The target was an OmpR/PhoB-type domain-containing protein from Campylobacteraceae.

Target sequence: MNRFRNLNLMLVTNEKKLISKAKHSSSNFKNLYIQNSDDFISAYLNSNVAIDAVVLDLDDDEKIDLSAILYIHPNQQFIFLASKRQIYVDFLDKFRGGKSAVLFKPIKFSAILDNLTLMLKNKDKKSENLINLNDKISINLEKEKIYENGKEIFLTPMMHKLMLLLCANLDSLVTFEMIESSVYESVPNSRIVVQNLVGNLKRKFSLDIKSIYAKGYMLQSFQSQ

Starting minibinder sequence: MIRTILETDDFTIVHSPDSGYMLKDNKTGTSIQIPPDAAEELSSADDPDAAGARYLLRDDRRR

Predicted complex (target, then binder):
């Protein structure tokens, strides 16, 4: 049974045994892309399809910068491979956003498959789960539904689009340009229009929206304290 | 079979046949493979959340 038949997987490693195992298992995936550390970011950014998980071997390049990927897909799932814990710890200082699992070498390809299984189980739970924006407000991004105190509420079309955009990019910069293109049918004559809409949303729901001067906004994840 | 060994407010430990034990930080969603003795220590701790936090702060240069 091909439990990953709907997954597009990118594997970035130079380990020949892992590459060989992945190729022999390629029928388990919808698509399997095998890349080296030099080319994978370009391949990712040029891809016609959504990449469900990136398996990335940290041993192959000490200076990996995922910012371009995370800008486009802030919740991209990664599985990191490392020969030593220190390599992963040093990498973590630079890694902002995304979802990850870490495996330490020596790694069986089946351990990568186990972590893909865990990713699928979490997706199933998440389709029923809510993202809490504060004590009162939660959202289901997949269903595009917003709840106040557990009861579904309905916003104006523009506030609804803005809420979805900010939540889809939780803890990440949403630029004025992204708001203008995603929320408005035409570019507003003044950024004051965008500022007023964000301010109204923030005040109406007491959201933790940070203004990034001259660039845009960031909805910060709720931390219960 | 993939099994949840321990689930607290801050951390989750799962076991899988081929990756062994994974420690998940429930707040960040980040998981890290841990050795079996670390999983036993965390599962047996009086305060698993404090033990998990200390484990994630450890310097692993010696391992």
């Amino acid at each position: 049974m091909n439990r990953f038949r709907n997954l597009n997987l990118m594997l970035v490693t130079n380990e020949k045994k892992l590459i060989s195992k992945a190729k022999h298992s390629s029928s388990n995936f919808k698509n399997l892309y095998i890349q080296n550390s030099d080319d994978f970011i370009s391949a990712y950014l040029n891809s016609n399809v959504a990449i469900d998980a990136v398996v990335l071997d940290l041993d192959d390049d000490e200076k990996i910068d995922l910012s371009a990927i995370l800008y486009i897909h802030p919740n991209q799932q990664f599985i990191f491979l490392a020969s030593k814990r220190q390599i992963y710890v040093d990498f973590l200082d630079k890694f902002r956003g995304g979802k990850s699992a870490v495996l330490f070498k020596p790694i069986k390809f089946s351990a990568i498959l186990d972590n893909l299984t865990l990713m699928l189980k979490n997706k199933d739970k998440k389709s029923e789960n809510l993202i809490n924006l504060n004590d009162k407000i939660s959202i289901n991004l997949e269903k595009e539904k917003i709840y106040e105190n557990g009861k579904e509420i309905f916003l104006t079309p523009m506030m609804h689009k803005l809420m979805l955009l900010l939540c889809a990019n939780l803890d990440s910069l949403v630029t004025f340009e992204m708001i203008e293109s995603s929320v408005y049918e035409s570019v507003p004559n003044s950024r004051i229009v965008v500022q007023n809409l964000v301010g109204n949303l923030k005040r109406k729901f007491s959201l933790d929206i940070k203004s990034i001067y001259a660039k845009g906004y960031m909805l910060q994840s709720f931390q219960s304290q | 079979m993939i099994r949840t060994i321990l689930e607290t407010d801050d951390f989750t430990i799962v076991h899988s046949p081929d990756s062994g034990y994974m420690l998940k930080d429930n707040k960040t969603g980040t998981s890290i493979q841990i050795p079996p003795d670390a999983a036993e220590e965390l599962s047996s701790a009086d305060d698993p959340d404090a033990a998990g936090a200390r484990y994630l702060l450890r310097d692993d240069r010696r391992r």

All structures and binding outcomes described here were computed rather than measured.

In silico, D18S left affinity for the target about the same. In this binder loop, serine kept the contacts of aspartate, including a hydrogen bond to target Ser110 and packing against Ala111. It also removed a negative charge beside target Asp114, but that alone was apparently insufficient, and the starting design was retained.

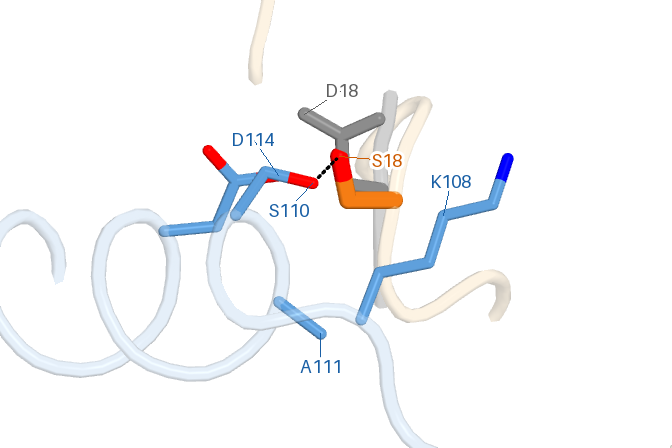
D18S beside target Ser110, Ala111 and Asp114, with the old side chain in gray, the new one in orange and target residues in blue. The close-ups each come from a single predicted structure, whose polar contacts are dashed; the description keeps to bonds found in a majority of the models.

The D18H variant improved predicted binding relative to the starting design. Histidine gave up the hydrogen bond to target Ser110 but packed against Asp114 and added a hydrogen bond to it, while binder Ser19 gained one to target Asn115. Comparison with serine suggested that engaging Asp114 mattered more than simply relieving repulsion. D18H was carried forward.

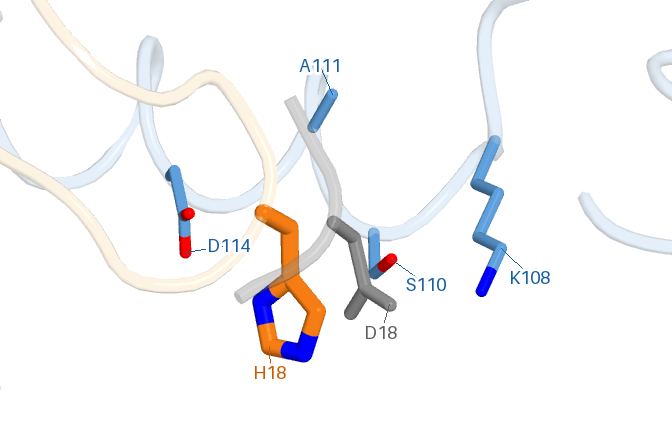
D18H beside target Ser110, Ala111 and Asp114.

Once K24R was introduced, the binder was predicted to be neither tighter nor weaker. Lysine, on the binder's third strand, had hydrogen-bonded to target Asn122, whereas arginine lost that bond and lay near the similarly charged target Lys125. Neither interaction appeared to count for much, and the edit was not kept.

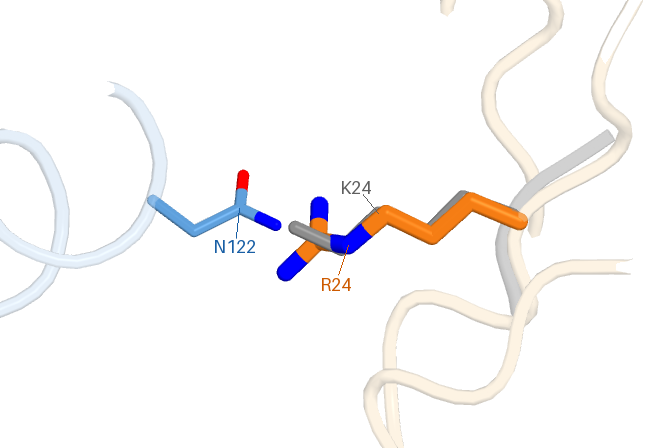
K24R near target Asn122.

Computationally, D60R did not appreciably alter affinity. Aspartate, in the binder's second helix, had made no stable contact with the target, and arginine only grazed target Val89 and Leu92. The D18H variant remained the best design so far.

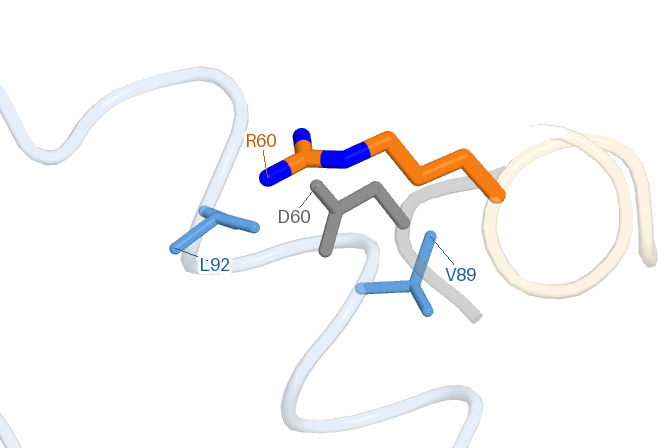
D60R near target Val89 and Leu92.

The R63W variant did essentially nothing to modelled binding. The binder's terminal arginine had lacked a consistent partner, while tryptophan rested against target Arg85. A contact at a presumably mobile chain end may have been worth little, and the edit was set aside.

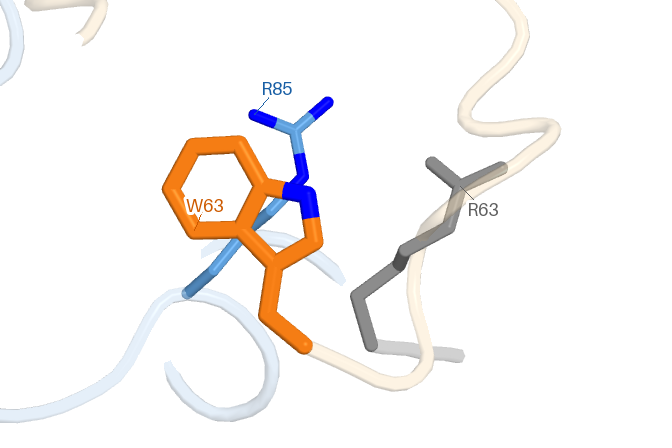
R63W beside target Arg85, with the old binder superimposed on the new pose.

With S31T, the design became a weaker binder in the prediction. Both residues, on the binder's fourth strand, formed backbone hydrogen bonds with target Ser100 and Val102 and packed against Ala101, and binder Tyr55 gained a hydrogen bond to target Arg85. These contacts did not explain the decline. Ser31 was retained.

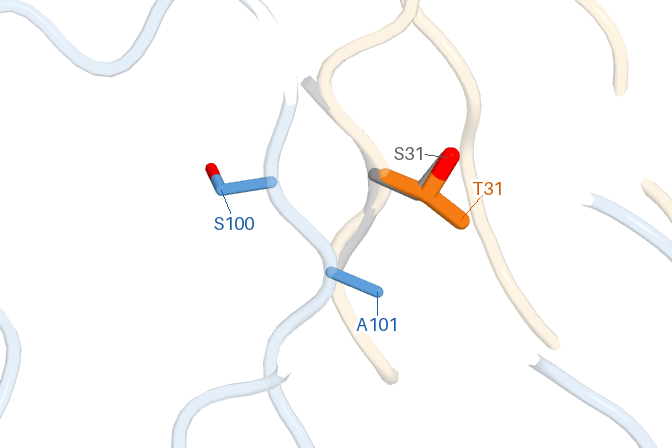
S31T alongside target Ser100 and Ala101.

In silico, R63S left affinity essentially unchanged. Neither arginine nor serine engaged the target persistently, consistent with a binder terminus that tolerated very different side chains. The edit was not adopted.

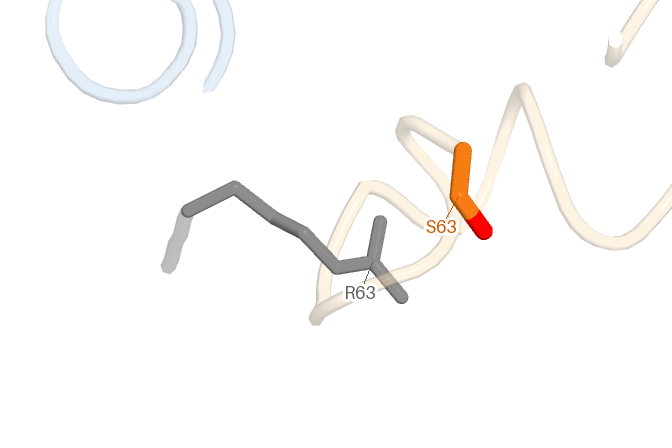
R63S, with the old binder superimposed on the new pose and no target residue near enough to draw.

Relative to the best design so far, the D59F variant improved predicted binding. Aspartate in the binder's second helix had found no lasting partner, but phenylalanine packed against Arg85, Tyr88 and Val89 on a target helix. Binder Arg61 also gained contact with target Val89 and Asp93. The ring probably suited this largely nonpolar patch better than a carboxylate, and D59F was kept alongside D18H.

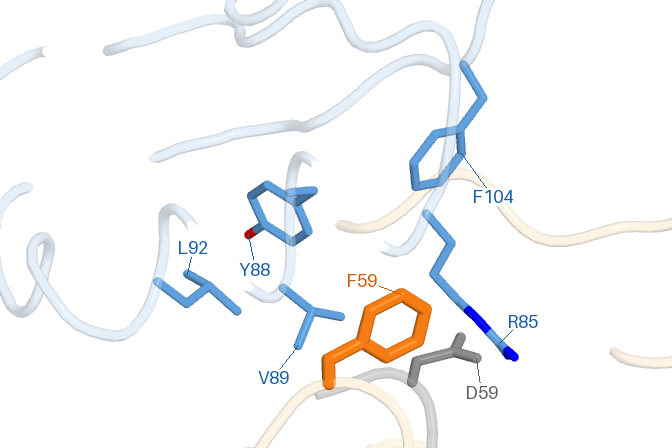
D59F among target Arg85, Tyr88, Val89, Leu92 and Phe104.

Once M22I was introduced, predicted binding became far weaker. Methionine on the binder's third strand had lain against target Leu103, but with isoleucine the binder could not be placed reliably. A β-branched side chain may have fitted poorly where a flexible one had served, although no dependable contacts were available to confirm this. Met22 was retained.

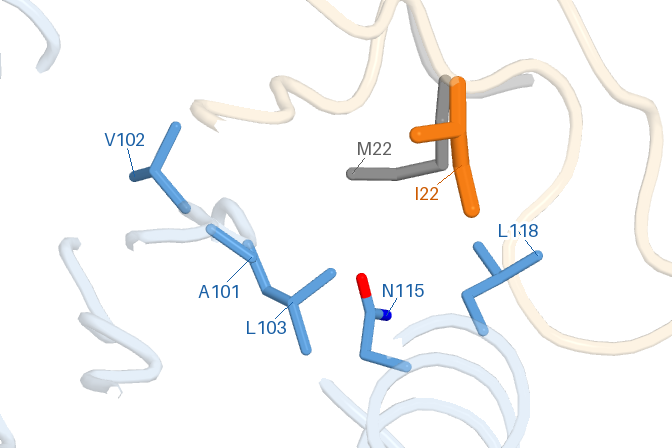
M22I near target Leu103, Asn115 and Leu118.

In the calculations, F59Q lowered affinity. Glutamine hydrogen-bonded to target Arg85 but lost the ring's packing against Arg85, Tyr88 and Val89, and binder Arg61 lost contact with target Val89 and Asp93. A polar bond seemed a poor substitute for nonpolar burial, and Phe59 stayed.

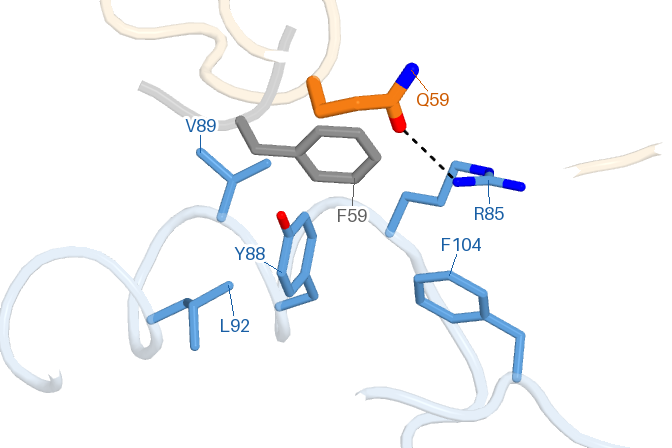
F59Q beside target Arg85, Tyr88 and Val89.

The D60R variant, now made on the design carrying D18H and D59F, greatly improved predicted binding. Where aspartate had made no stable contact, arginine packed against target Leu92. Binder Phe59 additionally reached target Phe104, and both it and binder Arg61 gained backbone hydrogen bonds to target Arg85. In exchange, binder Ile32 lost contact with target Phe104, as did Arg61 with target Val89 and Asp93. Because the same edit had been neutral earlier, its benefit appeared to depend on Phe59, which perhaps anchored the helix within reach of Leu92. D60R was carried forward.

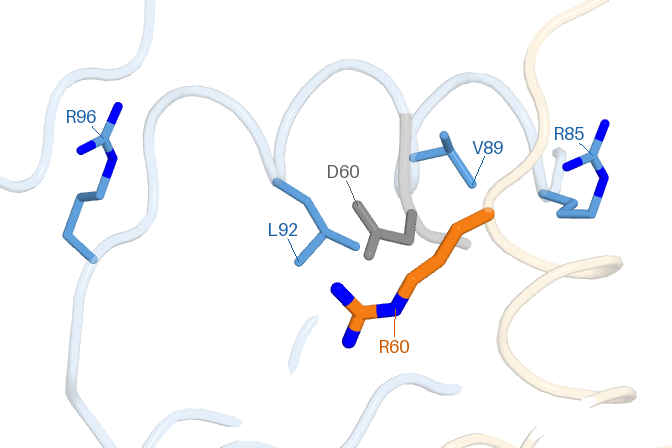
D60R among target Arg85, Val89, Leu92 and Arg96.

With F59M in place, the design became a far weaker binder in the model. Methionine still packed against target Arg85 and Tyr88 but not Val89 or Phe104, the latter returning to binder Ile32. The backbone hydrogen bonds from binder positions 59 and 61 to Arg85 also disappeared. Hydrophobicity alone seemed unable to replace the broad ring, and the edit was discarded.

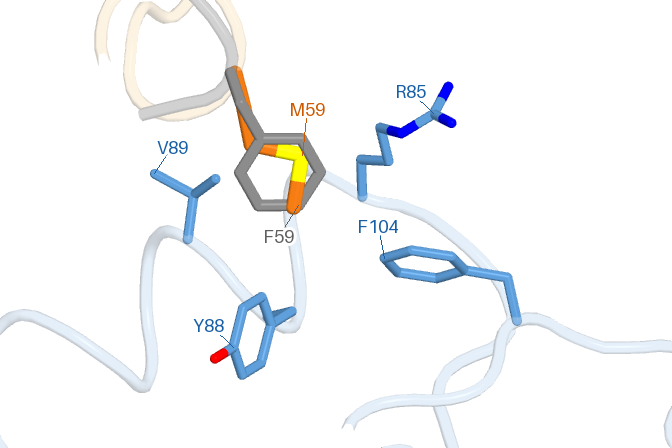
F59M among target Arg85, Tyr88, Val89 and Phe104.

In silico, S19D sharply lowered affinity. Serine in the binder loop had contacted target Ala111, hydrogen-bonded to Asn115 and made a backbone hydrogen bond to Asp114. The variant yielded no trustworthy bound arrangement, so repulsion between the new carboxylate and Asp114 remained only a plausible explanation. Ser19 was kept.

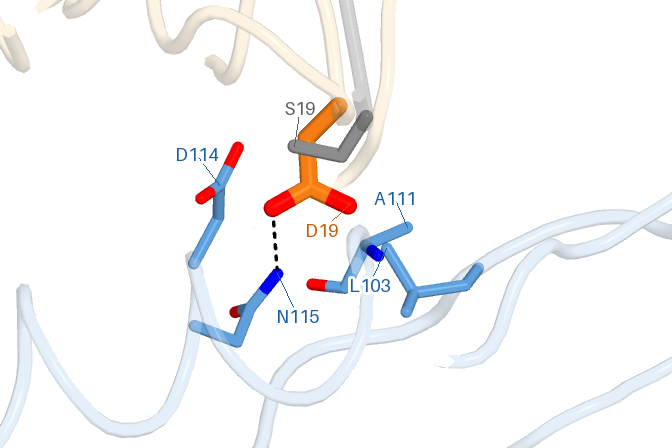
S19D near target Ala111, Asp114 and Asn115.

The I32F variant greatly reduced modelled binding. On the binder's fourth strand, both side chains packed against target Val102, while the salt bridge to target Asp93 passed from binder Arg62 to Arg60. The larger ring may have disturbed the seating of the binder's helix, but the contacts did not clearly account for so large a loss. Ile32 was retained.

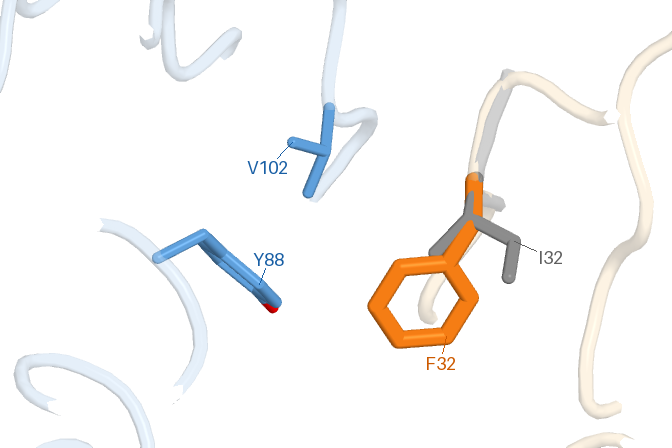
I32F beside target Tyr88 and Val102.

Once F59N was introduced, the binder was predicted to be far weaker. Asparagine touched and hydrogen-bonded to target Arg85 but lost Tyr88, Val89 and Phe104. Binder Ile32 picked up contacts with Tyr88 and Phe104, yet binder Arg61 lost its backbone hydrogen bond to Arg85, and Arg62 its salt bridge with target Asp93. A small polar residue apparently could not fill this patch, and the edit was not kept.

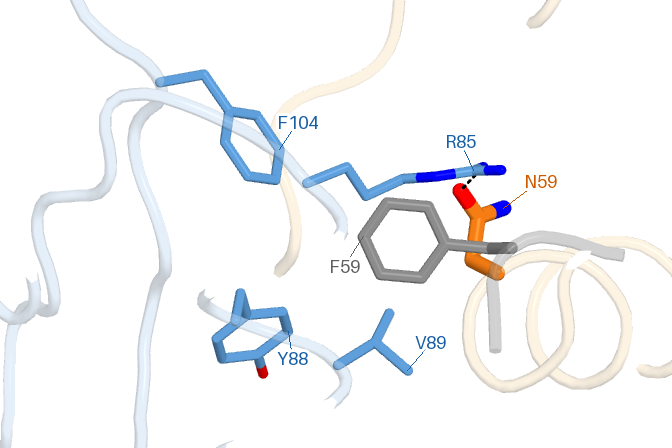
F59N among target Arg85, Tyr88, Val89 and Phe104.

The best design overall combined D18H, D59F and D60R. Its interface was modelled with confidence, and it was predicted to bind far better than the starting design.

Final sequence: MIRTILETDDFTIVHSPHSGYMLKDNKTGTSIQIPPDAAEELSSADDPDAAGARYLLRFRRRR

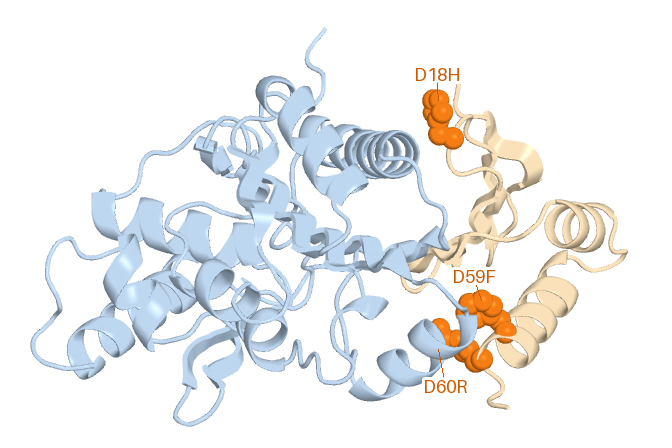
The final complex, with the target in pale blue, the binder in pale orange and the side chains from D18H, D59F and D60R as orange spheres.

Taken together, the predictions favored a binder that engaged three regions of the target. Against target Arg85, Tyr88, Val89 and Phe104, they preferred an aromatic phenylalanine at binder position 59 to acidic, amide or flexible nonpolar side chains. Binder Arg60, lying against target Leu92, helped only once that ring was present, and nearby binder Arg62 paired with target Asp90 and Asp93.

Along the target strand from Ser100 to Phe104, the favored design paired backbones through binder Ser31 and Gln33. Side-chain shape appeared important here: the small Ser31, aliphatic Ile32 and unbranched Met22 each fared better than a bulkier or more branched replacement.

Around target Asp114 and Asn115, the predictions favored hydrogen-bonding partners, namely binder His18 and Ser19, and argued against aspartate, especially at position 19. The edits tried at binder positions 24 and 63 made little difference to predicted binding.